# Reshaping a minibinder against a DUF4426 protein

Our target was a DUF4426 domain-containing protein from Xanthomonadaceae.

Target sequence: MTDVRACARPGLLVVACLALTSACSGAPSTPAASASSGQATAMPETTVLGDAEVSASVVPTRGLSAVVARRYGVEQARNRVLVLVSLTEDEAPQTAAVSGQARDLRGVAQVLSFREVQTDGFIDYVAVATATPPDTLRFELDVADTSGQRTTLRFSRDLAP

Starting binder: VKKIFNANGISKFTFFDFILIEYGGLSYEEQAKILKAYGFSDEDLEEFKKYYEEFFKEDLLNQ

This is the structural model for those sequences.
């Protein structure tokens, strides 16, 4: 799994990730399938859009600190998951149009309503998905830049009890 | 930076944002230690500090 340059220091990553016990010892791969364990706290899912990088993070709101939850205006609850998308070019945040849905293991889809949260140096598109752990959410996220280029991220995240 | 930082194609800025969000309850020193474990240089940590201070600006001012 090791064409993984971020794992140039897998031993060091293992220490930090071993406390979380997942993606960093992904030194070996097949990660395409939900990187590592597919847990909601896994590394962001990324793709390219033109010269920019799109990233999507999924974080159970109970795992957020109060400071971060306040920043994004989300309530911390067992059944709420933060979905965060950003677009970055040359270390600069870019505006985007973000839409998409999450589908649970029972096949129930929910449309995600993204809003922009902007501060100095950061532009994030956030939505809240509802799911009662344990579950798996399958995401399909559509991202378009201001020039009209678009891409779709498709990935899954396991929500542990 | 356009350079792919790891095998998942995550740039330095995206990784900084991930750390700020995921570990936002930890102090700068603790978050920097995590970044060091991922192999970031001291220069990268100085850059990260600026993002940390901007990200938590209101919270730091209220302390």
């Amino acid at each position: 799994m090791t064409d993984v340059r971020a794992c140039a220091r897998p031993g060091l990553l293992v220490v930090a990730c071993l406390a979380l016990t997942s993606a960093c010892s992904g030194a070996p791969s097949t990660p395409a399938a939900s990187a590592s364990s597919g847990q909601a706290t896994a590394m962001p899912e990324t793709t390219v859009l033109g010269d920019a990088e799109v990233s999507a993070s999924v974080v159970p709101t109970r795992g957020l600190s109060a400071v971060v939850a306040r920043r994004y205006g989300v309530e911390q609850a067992r059944n709420r998951v933060l979905v965060l998308v950003s677009l970055t070019e040359d270390e600069a945040p870019q505006t985007a149009a973000v839409s998409g849905q999450a589908r649970d293991l029972r096949g129930v889809a929910q449309v995600l309503s993204f809003r922009e949260v902007q501060t100095d140096g950061f532009i994030d598109y956030v939505a809240v998905a509802t799911a009662t752990p344990p579950d798996t959410l399958r995401f399909e996220l559509d991202v378009a830049d201001t020039s009209g280029q678009r891409t779709t991220l498709r990935f899954s995240r396991d929500l542990a009890p | 930076v356009k350079k792919i930082f790891n095998a998942n194609g995550i740039s330095k800025f995206t990784f900084f944002d991930f750390i700020l969000i995921e570990y936002g309850g930890l102090s700068y020193e603790e978050q920097a230690k995590i970044l060091k474990a991922y192999g970031f240089s001291d220069e990268d940590l100085e850059e990260f500090k600026k993002y940390y201070e901007e990200f938590f600006k209101e919270d730091l001012l209220n302390q």

Every structure and binding effect here, however plausible, was predicted rather than measured.

## The loop and the adjoining helix

We began with four swaps in the binder: V to N at position 1, G to H at 9, I to K at 10 and F to N at 13. V1 and G9 only grazed the target, while I10 lay against its M43 and T46, and F13 against its T88, E91 and F122. Given these swaps, the design was expected to bind far worse than its parent sequence. No reliable pose emerged. Losing two hydrophobic side chains was a plausible cause.

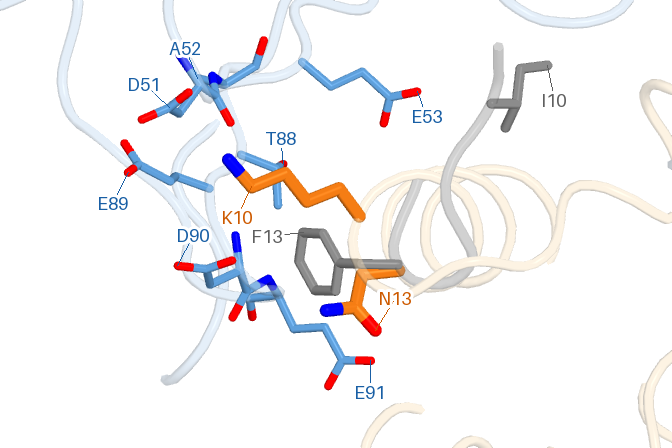
I to K at 10 and F to N at 13 on the parent's pose near target E53, T88 and E91, with old side chains gray, new ones orange and target residues blue. Throughout, dashed lines are the polar contacts of just the one model drawn; a bond that most other predictions lack is treated as absent in the text.

Next came I to V at position 10 alone, trimming the side chain that met target M43 and T46. The prediction suggested essentially unchanged binding, and the parent sequence stayed. V10 kept only T46 in a shifted pose, so a smaller hydrophobic residue seemed tolerable.

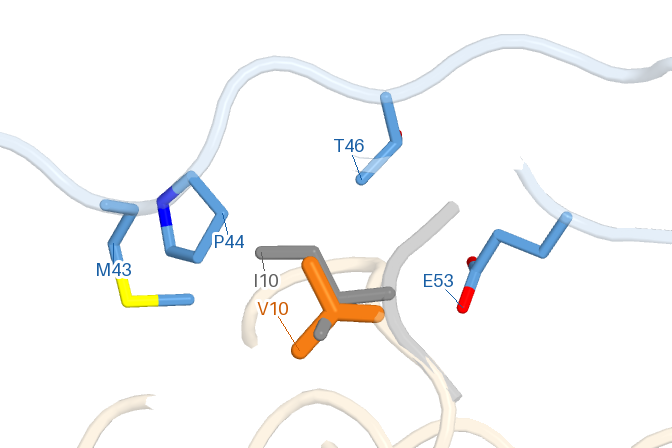
I to V at 10, beside target M43, P44 and T46.

The third design paired F to A at position 18 with Y to F at 23. F18 had covered target M43 and P44, while Y23 had no lasting contact. The binder ended up weaker in the prediction, with no settled placement. Alanine probably could not replace the ring's broad surface.

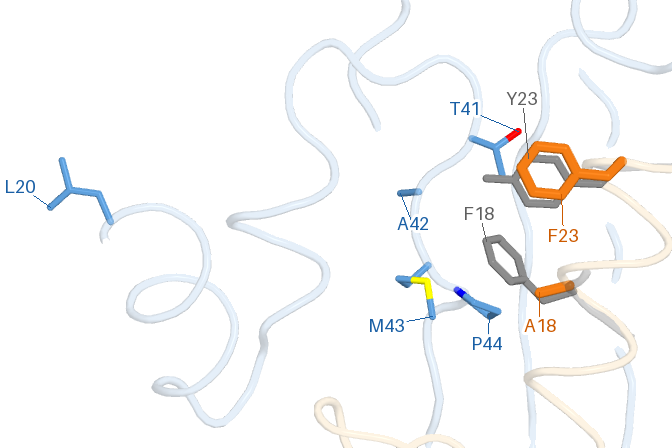
F to A at 18 and Y to F at 23, with target A42, M43 and P44.

## The two contacting helices

Then came E to Q at position 22 and D to E at 59. E22 had brushed target T41 and V59, while D59 leaned on target V67 and formed a salt bridge with R70. Predicted recognition of the target improved, and this design became the parent sequence. E59 kept V67 without the bridge, the binder's G25 backbone gained a hydrogen bond to target S65, and binder F55 left target Y72. The new bond may have helped, but neither swap could be credited alone.

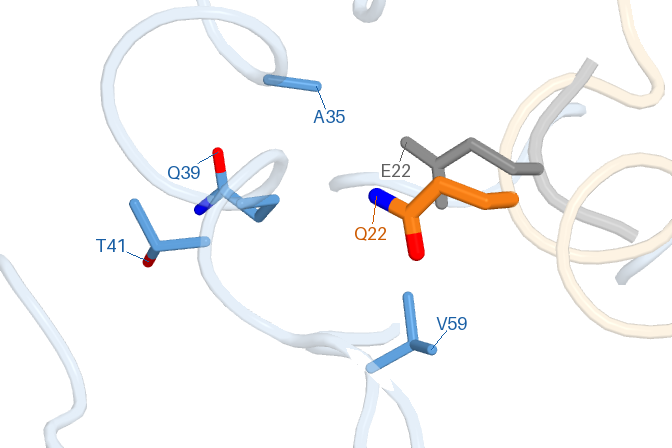
E to Q at 22, near target Q39, T41 and V59.

What about K to H at position 12, where the lysine only skimmed target E91? Given that one swap, binding was expected to fall far short of the parent sequence, and no dependable pose remained. Perhaps a positive charge near E91 mattered, though so faint a contact hardly explained the drop.

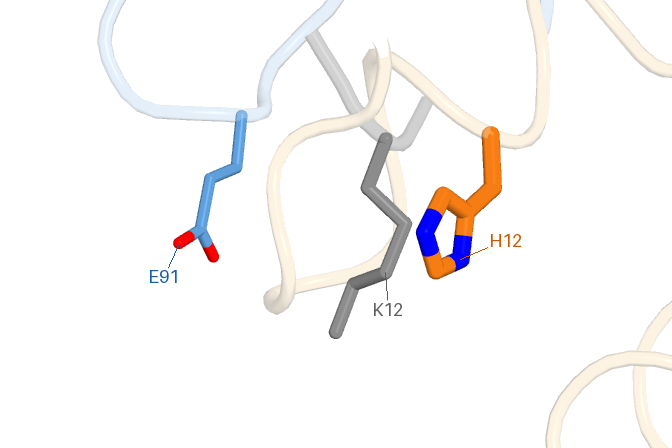
K to H at 12, with target E91.

The sixth design combined F to L at position 18, L to F at 20, E to R at 54 and F to Y at 55. F18 had rested on target M43 and P44, and the other three on target F122. E54 also met target D120, and F55 target R71. The calculation suggested much poorer binding and left the placement uncertain. Changing three neighbours of F122 together may have spoiled the fit.

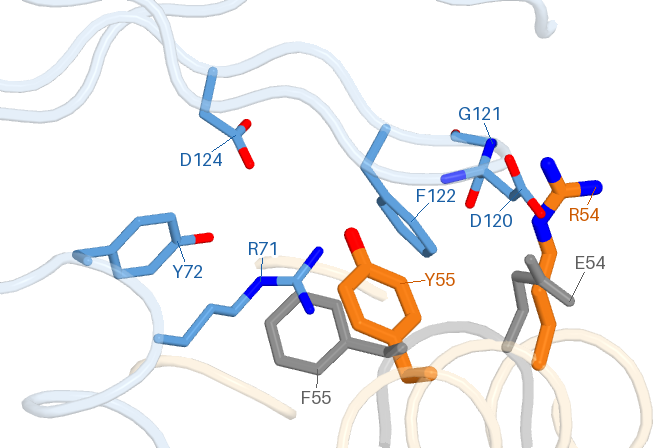
F to Y at 55 and E to R at 54, overlaid on the parent's pose near target R71, D120 and F122.

Another four followed: F to T at position 13, T to I at 14, Q to D at 22 and E to R at 59. F13 had touched target T88 and F122, T14 hydrogen-bonded to target E53, Q22 was peripheral, and E59 met target V67. The modelled binder ended up far weaker, without a convincing pose. One possible reason was that isoleucine had no hydroxyl to offer E53.

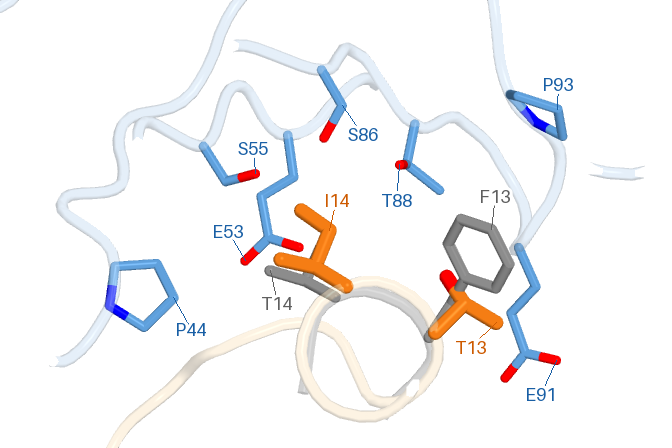
T to I at 14 and F to T at 13, overlaid on the parent's pose near target E53, T88 and E91.

The eighth design took S to E at position 11 and I to V at 21. S11 had hydrogen-bonded to target E53 through both backbone and side chain, and I21 sat against target Y72 and L84. Predicted recognition was poorer than in the parent sequence. V21 kept both partners, but E11 lost the side-chain bond and brought a negative charge beside E53, making repulsion a likely contributor.

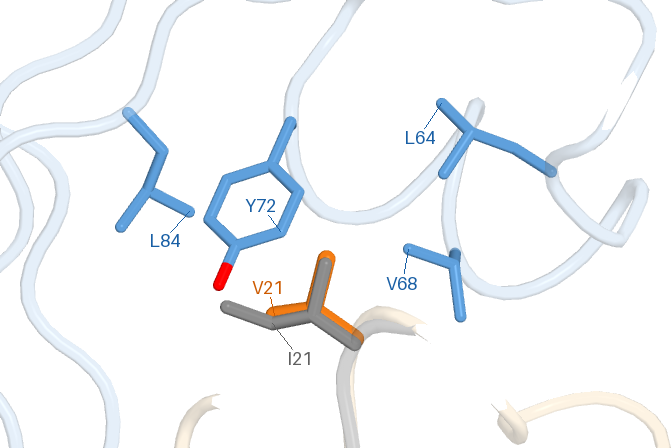
I to V at 21, among target V68, Y72 and L84.

We then saw I to T at position 10 and Y to I at 23. In this parent, I10 only brushed target M43, P44, T46 and E53, and Y23 just reached target A40. With both swaps, binding was expected to fall far below the parent's. The complex had no clear arrangement, and those slight contacts did not explain why.

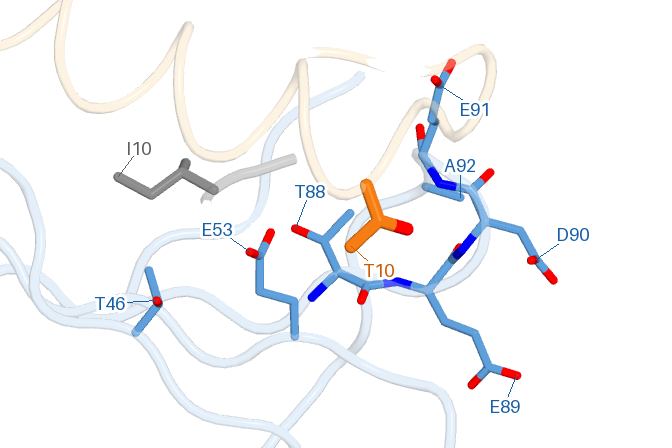
I to T at 10, overlaid on the parent's pose near target T46, E53 and T88.

## Across from the target's strands

The tenth design made one swap, D to K at position 17, where the aspartate had sat close to target D124. The prediction pointed to better binding, and this became the parent sequence. K17 formed a salt bridge with D124, hydrogen-bonded to target S86 and lay along target F122. Binder Y51 also gained a hydrogen bond to target E91. The lysine most likely turned repulsion into attraction, while its long hydrocarbon stem added packing.

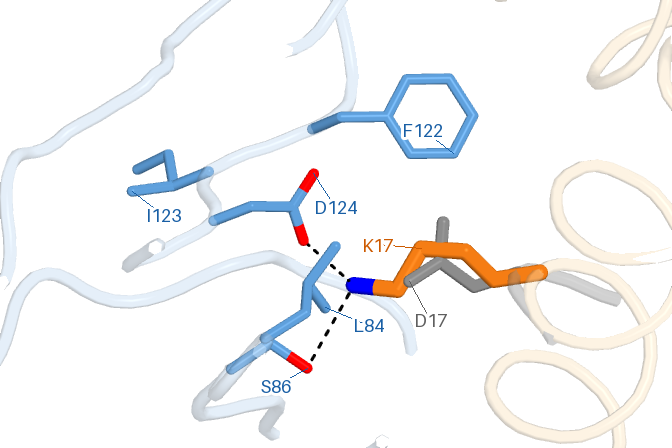
D to K at 17, with target S86, F122 and D124.

Next were L to M at position 20, S to N at 41, E to Q at 54 and E to D at 58. L20 had pressed on target F122, E54 by now only skimmed target D120 through F122, and the others had no stable contact. The binder came out stronger in the model, and all four swaps passed into the parent sequence. M20 kept F122, binder E59 formed a salt bridge with target R70, and binder I10 lost target T46. Removing an acid near D120 may have helped, though no design isolated that change.

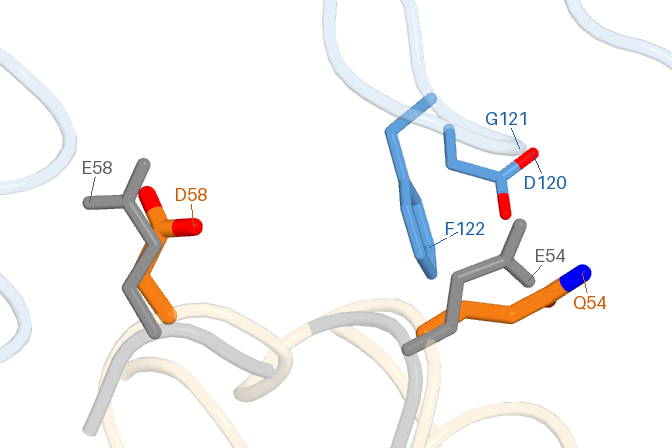
E to Q at 54 and E to D at 58, with target D120, G121 and F122.

The twelfth design brought I to F at position 4, G to H at 9, G to T at 25 and Y to L at 51. I4 and G9 had made little or no contact. G25 hydrogen-bonded to target S65, and Y51 to target E91 while touching F122. Predicted recognition about equalled that of the parent sequence, which stayed. Both hydrogen bonds went, though T25 still touched S65 and L51 still touched F122. Meanwhile F4 reached target M43 and the H9 backbone bonded to target T46, so gains and losses apparently cancelled.

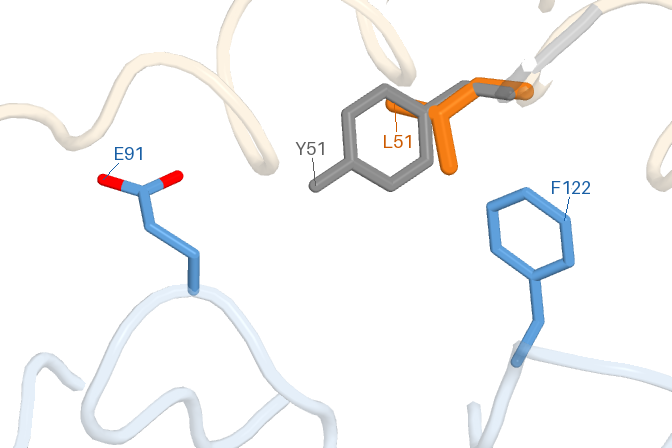
Y to L at 51, beside target E91 and F122.

Then came I to L at position 4, S to Y at 11, F to K at 13 and F to L at 15. I4 had no regular partner. On the target, E53 had bonded to S11, M43 had met F15, and T88, E91 and F122 had cradled F13. Given these swaps, the design was expected to bind less well than the parent sequence. Y11 lost the side-chain bond to E53, K13 gave up T88 but bonded to the target's G121 backbone, and L15 kept M43. The new contacts seemingly could not repay those lost.

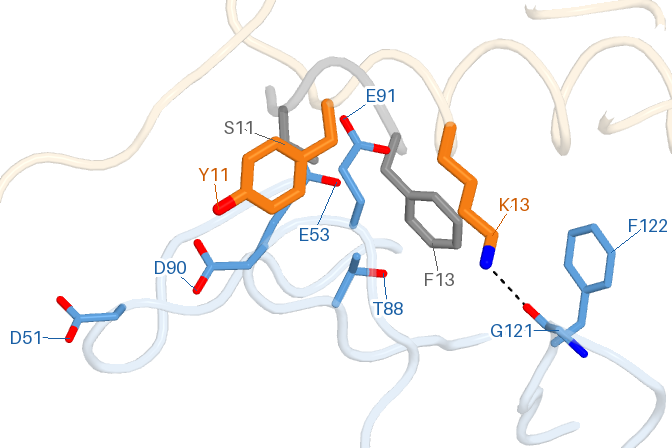
F to K at 13 and S to Y at 11, near target E53, T88, E91 and F122.

## Around the target's M43 and P44

The fourteenth design had T to Y at position 14 and I to Y at 21. T14 had touched target P44 and bonded to E53, while I21 lay on target Y72 and L84. The calculation suggested far poorer binding. Y14 hydrogen-bonded to target E53 and T88, and Y21 kept its partners, but the pose moved and binder S11 and G25 lost their backbone bonds. The larger rings probably pushed the binder out of place.

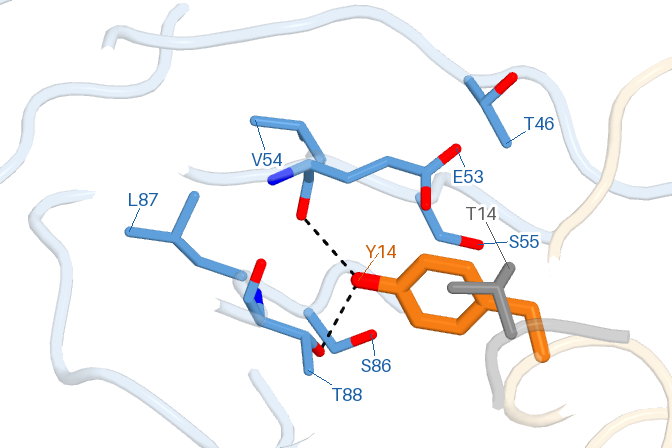
T to Y at 14, with target E53, S55 and T88.

Next we had T to D at position 14, F to K at 18, Q to R at 54 and F to L at 56. T14 had engaged target P44 and E53, F18 target M43 and P44, and F56 target V67, with Q54 at the fringe. The binder ended up much weaker in the prediction and found no definite pose. An acid beside E53 and a charge on the M43 patch were both plausible culprits.

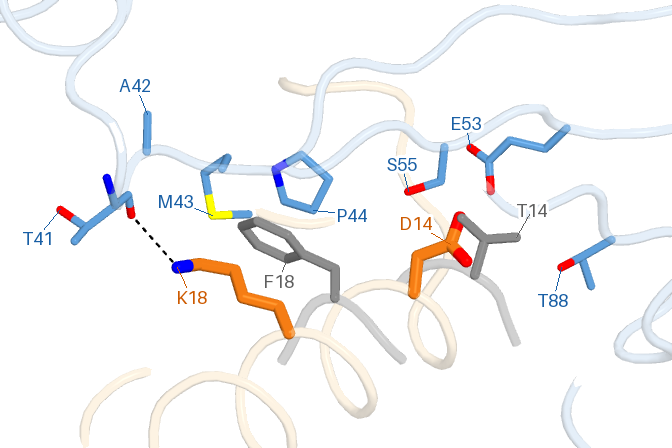
F to K at 18 and T to D at 14, overlaid on the parent's pose near target M43, P44 and E53.

The sixteenth design paired N to Y at position 8 with A to E at 37. N8 had grazed target M43 and T46, and A37 had no steady partner. Predicted recognition roughly matched that of the parent sequence, which was retained. Y8 settled on M43 and binder I10 regained T46, suggesting that extra packing at this edge added little.

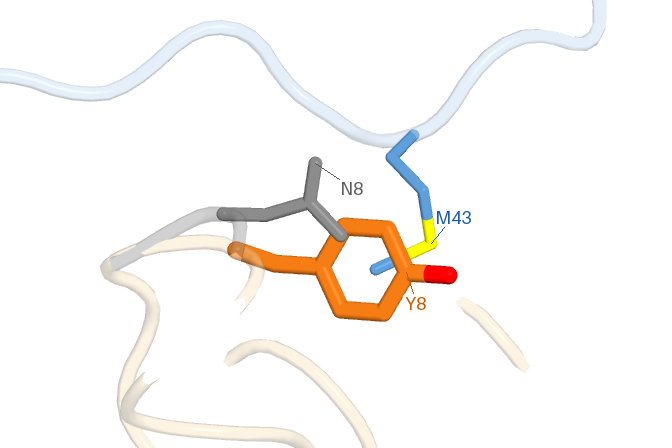
N to Y at 8, beside target M43.

## The whole interface

The best design overall was the eleventh, with K17, M20, Q22, N41, Q54, D58 and E59. It was predicted to bind far better than the starting binder, with a confidently modelled interface.

Final binder: VKKIFNANGISKFTFFKFIMIQYGGLSYEEQAKILKAYGFNDEDLEEFKKYYEQFFKDELLNQ

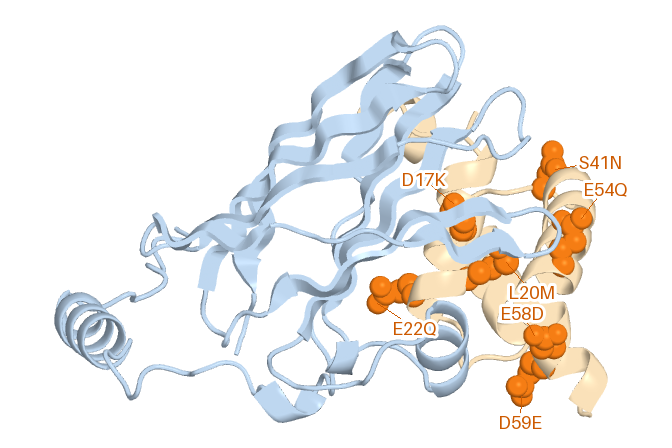
The final complex, with the target pale blue, the binder pale orange and the side chains changed from the start as orange spheres.

So what did this target want? The predictions favored a binder with lysine at 17 facing target D124, the only gain traced to a single swap, and with lysine kept at 12. They favored small hydroxyl side chains at 11 and 14 for target E53. Hydrophobic residues carried much of the rest: I10, F15 and F18 on target M43; F13, M20, Y51 and F55 around target F122; I21 on target Y72 and L84; and F56 on target V67, with E59 pairing with target R70 nearby.

They disfavored designs with acids facing target E53 or D124, bulky rings at both 14 and 21, or replacements for binder F13 or F18. Most of those warnings came from combined swaps, so the blame on any one position remained an inference.